Researcher: A tryptophan sits at one edge of this site, near an arginine-rich helix. What are the molecules?

Modeller: The target is the protein component of ribonuclease P from Micrococcales: MLGRAHRVTHPDDFRAAVRKGRRATAEHAVIHRLRSPSADGPRFGVIVSKQVGSAVVRNRVRRRIQAVCAMAIADIPVPPTDLIVIRALPGAGEIDWDTLRAEIDGGVRRVVTA

Researcher: And the binder is a 66-residue minibinder, starting as: DDEDFEEELKSYIEDIKIIMREYMQARRNGDDEAARILFNYLIELIDEFIEFLRRHRRRRAREERN

Computed backbone of the complex, before any changes:
């Protein structure tokens, strides 16, 4: 998946991004942005709750969101101080790749430019 | 179980195909940066798939002993 340099790993960072971060809401995901001045590269985290579906469905949603995050490193100028946490909503397992990609990409762009 | 395994197997294969198509599109567009990132991600995804297969093989070996 994403290399360690671009991955949110600490539970506290996930919670802080969700609670305190700026947010953008798409139909099937919420994108949270928190600035962390000590970071030296953008970091992405993915939350997929059990309400999204079975373990297989959740793993697929996780992998797909991670793929969008990998592409975002090249395509979106996410500041190196940013932690981006993406929380999948119910229904994320039911939409196709192109729709999910567009929602996540758009959400990331919105939180980093606003 | 075997049903979950087959479902996840198909899911991995579909995702590998999606990323491969994205990679080929980036190549056709001459977008070398996107192609490089997608190729590296494709390799990581294939490694994850291989580990998924290895975990299943280990599970079956344990079940056969019991």
């Amino acid at each position: 998946m994403l290399g360690r340099a671009h991955r949110v790993t600490h539970p506290d960072d996930f919670r802080a991004a969700v609670r305190k971060g700026r947010r953008a809401t798409a139909e099937h995901a919420v994108i949270h942005r928190l600035r962390s001045p000590s970071a030296d590269g953008p970091r992405f985290g993915v939350i997929v709750s059990k309400q999204v579906g079975s373990a297989v469905v959740r793993n697929r949603v996780r992998r797909r969101i991670q793929a969008v995050c990998a592409m975002a490193i090249a395509d979106i100028p996410v500041p190196p101080t940013d932690l981006i946490v993406i929380r999948a909503l119910p229904g994320a397992g039911e939409i196709d790749w192109d729709t999910l990609r567009a929602e996540i990409d758009g959400g990331v762009r919105r939180v980093v430019t606003a | 179980d075997d049903e979950d395994f087959e479902e996840e197997l198909k899911s991995y294969i579909e995702d590998i195909k999606i990323i491969m198509r994205e990679y080929m599109q980036a190549r056709r567009n001459g977008d070398d940066e996107a192609a490089r990132i997608l190729f590296n991600y494709l390799i990581e995804l294939i490694d994850e798939f291989i580990e998924f297969l290895r975990r299943h093989r280990r599970r079956r070996a344990r079940e056969e002993r019991n």

Modeller: Its two helices lie across the site. All structures and binding effects here come from computing and scoring models, with nothing measured. Each design is compared with the best so far, called the reference.

Researcher: What does Tyr41Phe do, in the binder's second helix?

Modeller: It is expected to enhance affinity greatly, and becomes the reference. Both rings rest against target Met1, Gln66, Ala67 and Ala70. The tyrosine's hydrogen bond to the Arg63 backbone goes, and a backbone-to-backbone bond with Met1 appears. This largely nonpolar patch probably suits a ring with no hydroxyl to bury.

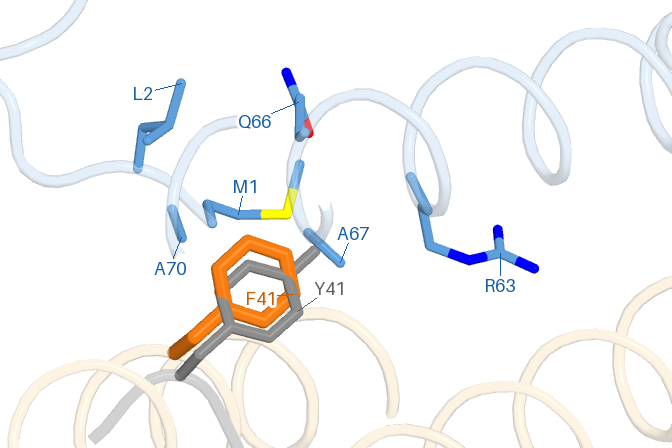
Tyr41Phe beside target Met1, Gln66, Ala67 and Ala70, with the old side chain gray, the new one orange and target residues blue. Dashes in these pictures mark polar contacts in a single prediction; some don't hold up in repeat predictions, and the text doesn't count them.

Researcher: And Glu22Tyr, in the first helix?

Modeller: Computed binding goes down sharply, so Glu22 stays. The glutamate hydrogen-bonds to target Trp97 and forms a salt bridge with Arg101, despite the like charge of nearby Asp98. Tyrosine keeps the packing against Met71 and Trp97 and bonds to Asp98, but gives up both original polar links, which seem to matter more.

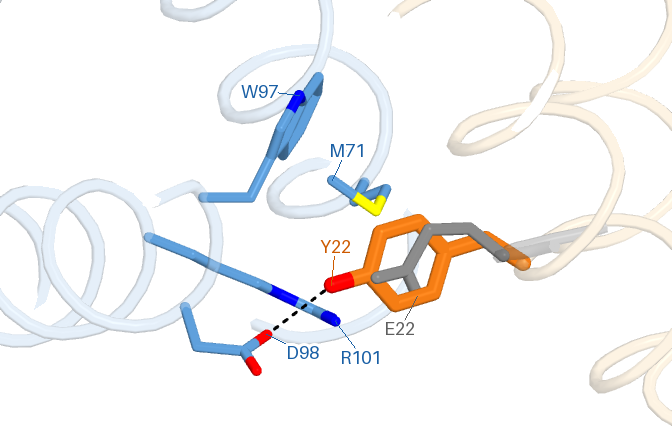
Glu22Tyr with target Met71, Trp97, Asp98 and Arg101.

Researcher: How does Asp4Ala fare, near the binder's N-terminus?

Modeller: It scores above the reference and replaces it. Either residue only grazes target Val56, while binder Glu8 loses a hydrogen bond to Asn59 and binder Glu48 loses contact with Met1. The contacts don't explain the gain, though alanine does generally favor a helix.

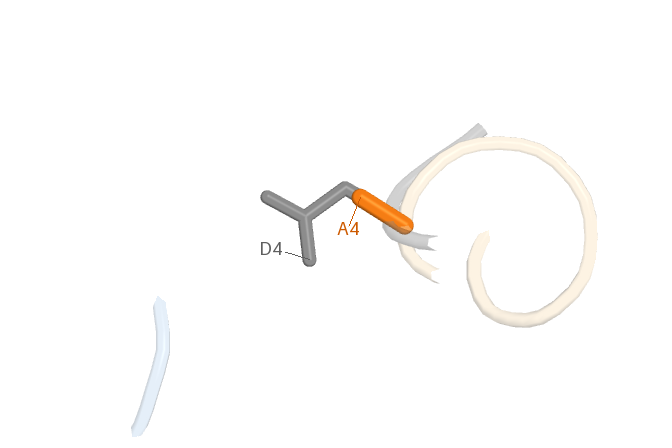
Asp4Ala, with no target residue near enough to draw.

Researcher: What about Arg65Gln, at the other end?

Modeller: The score is essentially unchanged, and the mutation is not kept. Neither side chain holds a lasting contact with the target at this end of the second helix.

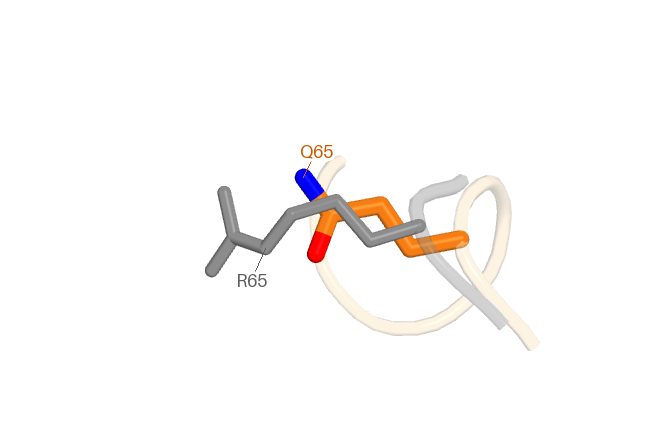
Arg65Gln, with no target residue within drawing range.

Researcher: Ala34Lys, early in the second helix?

Modeller: That is predicted to be advantageous and is carried forward. Alanine scarcely reaches target Ala74 and Asp75. Lysine lies against both and against Met71, and forms a salt bridge with Asp75, although binder Ile37 slips off Ala74. Its hydrocarbon stem and charged tip plausibly match a nonpolar surface ending in an acid.

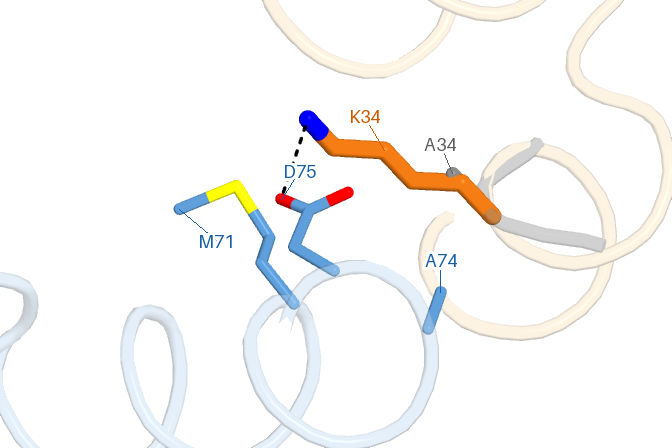
Ala34Lys with target Met71, Ala74 and Asp75.

Researcher: What happens with Ile37Leu, a turn further along?

Modeller: It scores level with the reference, so Ile37 remains. Isoleucine touches target Ala70 and Ile73, whereas leucine touches Ile73 and Ala74, and binder Lys34 packs less against Asp75. One set of nonpolar contacts appears about as useful as the other.

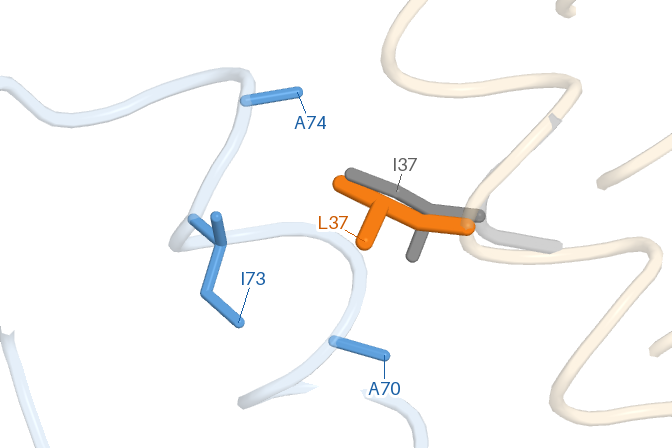
Ile37Leu with target Ala70, Ile73 and Ala74.

Researcher: And Glu33Leu?

Modeller: It is predicted to be tolerated, without benefit, and is left out. Both residues lean on target Ala74, so trading the acid for a hydrophobic group brings no new partner.

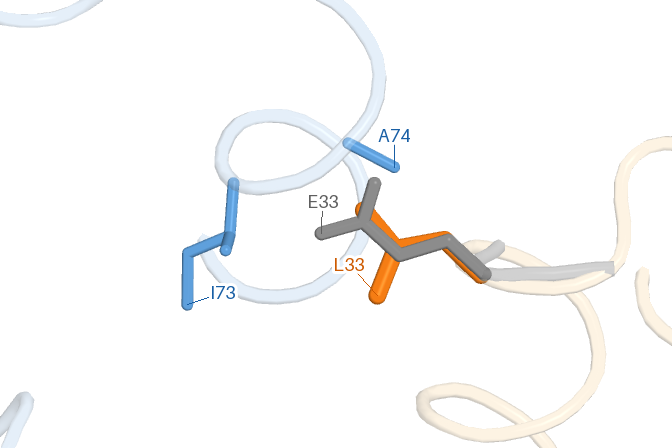
Glu33Leu near target Ile73 and Ala74.

Researcher: Back in the first helix, what does Asp15Ala do?

Modeller: This mutation is expected to reduce affinity, so Asp15 stays. The aspartate forms salt bridges with target Arg63 and Arg64, while alanine merely brushes Arg63. Binder Glu8 picks up Arg63 and Asn59, but binder Glu22 loses its hold on Trp97. An acid facing the adjacent arginines seems hard to replace.

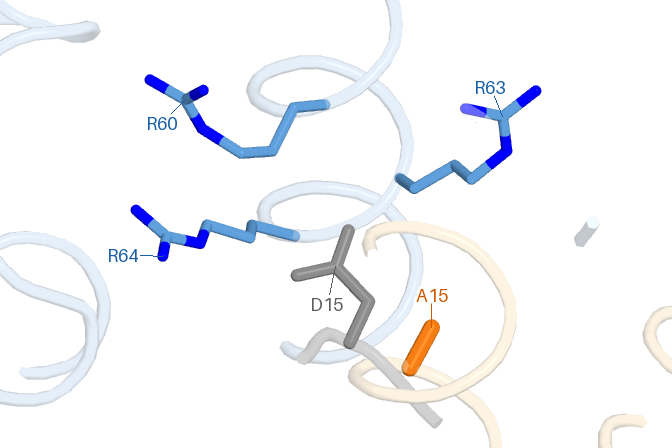
Asp15Ala facing target Arg60, Arg63 and Arg64.

Researcher: How about Glu8Met?

Modeller: Computed binding hardly moves, and the reference stands. Glutamate lies against target Val56, and methionine reaches Asn59 as well. Binder Asp15 and Leu45 also settle against Arg63, yet the extra touching brings no clear gain.

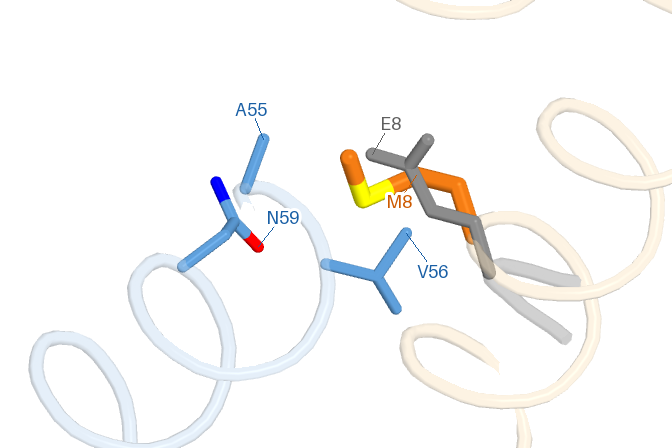
Glu8Met with target Ala55, Val56 and Asn59.

Researcher: What follows from Lys34Ile?

Modeller: The design is far inferior by the score, and lysine is retained. Isoleucine still touches target Asp75, but loses the salt bridge and the packing on Met71 and Ala74. Binder Glu22 also leaves Met71, and Ile37 leaves Ile73. As with alanine, the likely shortfall is reach and positive charge.

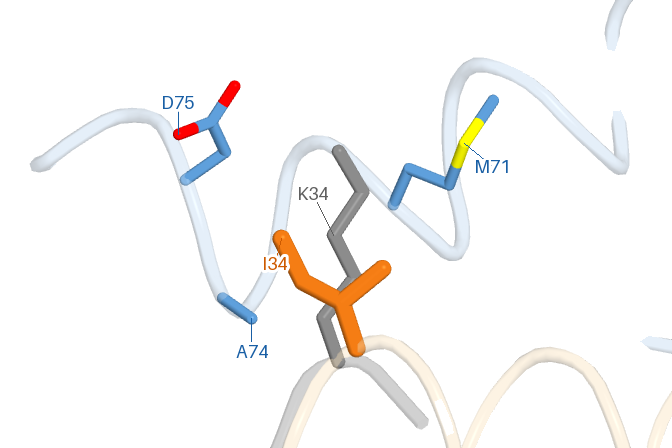
Lys34Ile with target Met71, Ala74 and Asp75.

Researcher: And Glu48Asp, later in the second helix?

Modeller: It scores about the same and is not adopted. In the current reference, the glutamate only skims target Met1 and Arg63, and the shorter acid skims just Met1. A salt bridge between binder Glu14 and target Arg64 also disappears, at no evident cost.

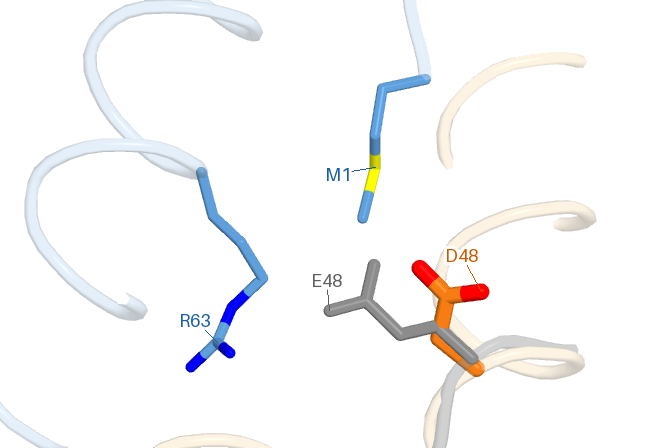
Glu48Asp near target Met1 and Arg63.

Researcher: What does Glu8Asn give?

Modeller: No real change in predicted affinity, so Glu8 remains. Asparagine sits against target Val56 as glutamate does, which suggests the negative charge is dispensable here.

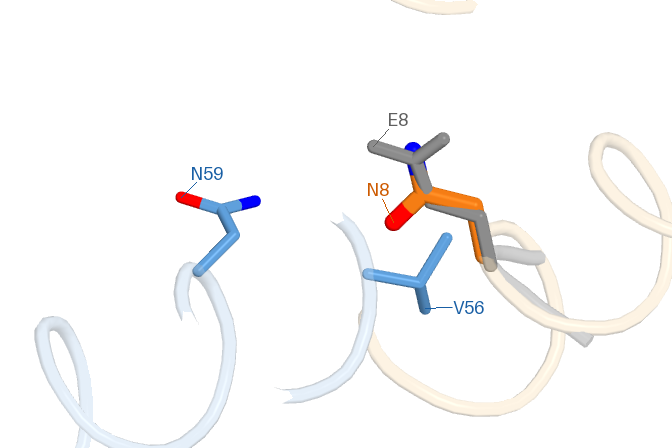
Glu8Asn with target Val56 and Asn59.

Researcher: And Glu33Met?

Modeller: It is neutral by the score, leaving the reference as it is. Methionine keeps the contact with target Ala74 and adds Ile73. Together with the leucine result, this suggests that a hydrophobic side chain earns little at this position.

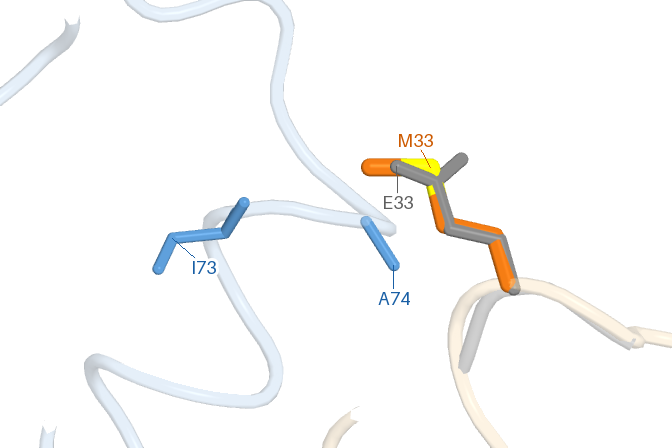
Glu33Met with target Ile73 and Ala74.

Researcher: How does Glu7Asp compare, in the first helix?

Modeller: Computed binding holds steady, and the mutation is set aside. Glutamate rests on target Val56, while the shorter aspartate hardly reaches it, so that contact probably contributes little.

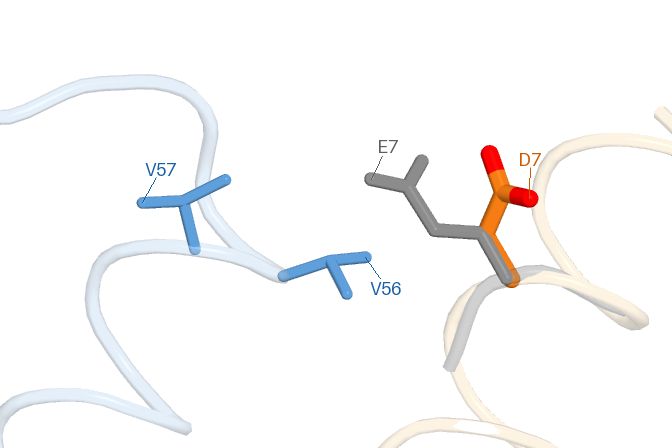
Glu7Asp near target Val56 and Val57.

Researcher: What about Phe41His?

Modeller: It is predicted to be damaging, so phenylalanine stays. Histidine meets the same target residues, Met1, Gln66, Ala67 and Ala70, and hydrogen-bonds to the Met1 backbone. Both histidine and tyrosine offer a hydrogen bond here and both score below phenylalanine, which points to a preference for a wholly nonpolar ring.

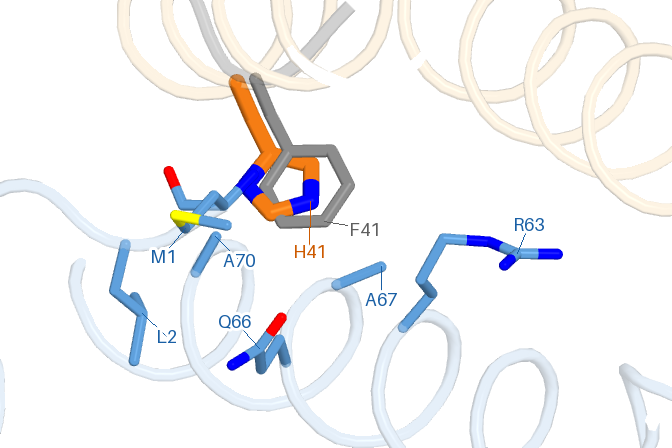
Phe41His among target Met1, Gln66, Ala67 and Ala70.

Researcher: And Glu8Leu?

Modeller: That scores below the reference and is dropped. Leucine contacts target Val56 just as glutamate does. Elsewhere, binder Glu14 loses its salt bridge to Arg64, while contacts with Arg63 and Met1 are gained. That bridge also goes in Glu48Asp without penalty, so the contacts leave this result unexplained. With methionine tolerated, hydrophobicity alone is an unlikely cause.

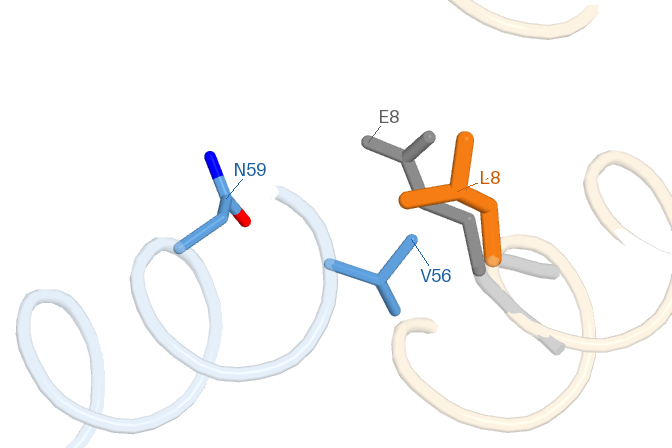
Glu8Leu with target Val56 and Asn59.

Researcher: What happens when Glu8Met, Ile19Phe, Glu44Gly and Leu45Asp are combined?

Modeller: The design is superior by the score, and all four enter the reference. In the first helix, Met8 adds target Asn59 to its Val56 contact. Where Ile19 hardly reaches Ala67, Phe19 lies against Arg64, Ala67 and Trp97. In the second helix, Gly44 gives up most of the glutamate's contact with Met1, and Asp45 only brushes Met1 and Arg63, much as leucine brushes Arg63. Binder Ser11 and Tyr12 also gain hydrogen bonds to Arg63 and Asn59, respectively.

The larger ring may fill spare room, and an acid may suit the basic surroundings, but no single mutation can be credited. Only Glu8Met is also seen alone, where it is neutral.

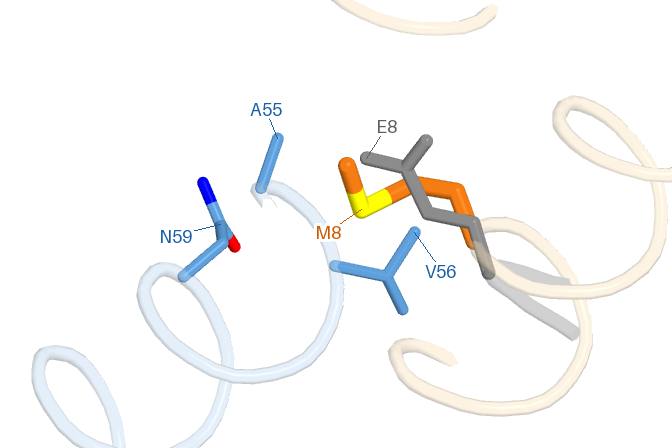
Glu8Met, one of the combined mutations, with target Ala55, Val56 and Asn59.

Researcher: What does Gly44Ile do to that design?

Modeller: Predicted affinity stays much the same, so Gly44 is kept. Isoleucine restores packing against target Met1, but binder Phe41 loses its backbone hydrogen bond to that residue. The two effects may offset each other.

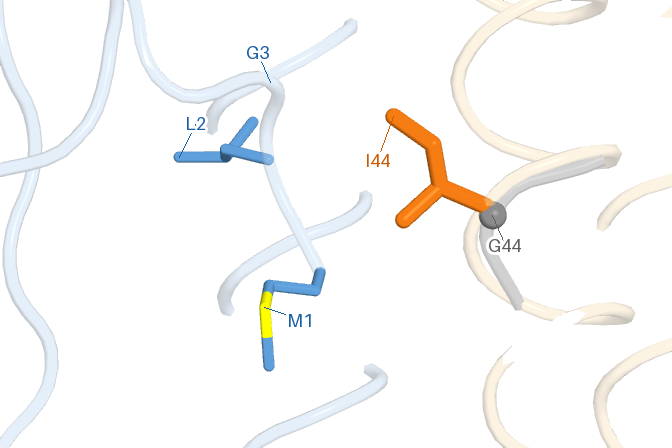
Gly44Ile near target Met1, Leu2 and Gly3.

Researcher: Which design is best overall?

Modeller: The one carrying Asp4Ala, Glu8Met, Ile19Phe, Ala34Lys, Tyr41Phe, Glu44Gly and Leu45Asp. It scores far above the start and its interface is modelled with confidence, though whether it really binds is unknown. Its sequence is: DDEAFEEMLKSYIEDIKIFMREYMQARRNGDDEKARILFNFLIGDIDEFIEFLRRHRRRRAREERN

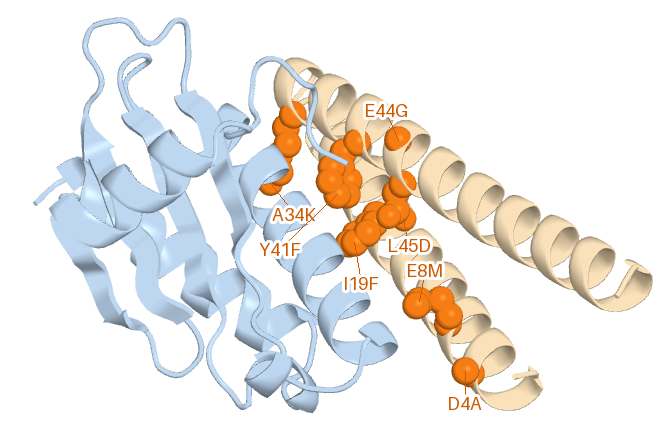
The final complex, with the target pale blue, the binder pale orange and the side chains that differ from the start as orange spheres.

Researcher: So what does this target want from a binder?

Modeller: The predictions favor nonpolar packing flanked by matched charges. At binder position 41, that means phenylalanine against target Met1, Gln66, Ala67 and Ala70, with isoleucine or leucine at 37. They favor an acid at 15 for target Arg63 and Arg64, glutamate at 22 for Trp97 and Arg101, and lysine at 34 reaching past Met71 to Asp75. Alanine is preferred to aspartate at 4, and Phe19 beside target Trp97 is supported only as part of a combination.

Binder positions 7, 33, 44, 48 and 65 accept the substitutions tried, and 8 accepts methionine or asparagine but not leucine. The predictions argue against a polar ring at 41, and against trading the charged residues at 15, 22 or 34 for uncharged ones, even when the replacement still touches the target.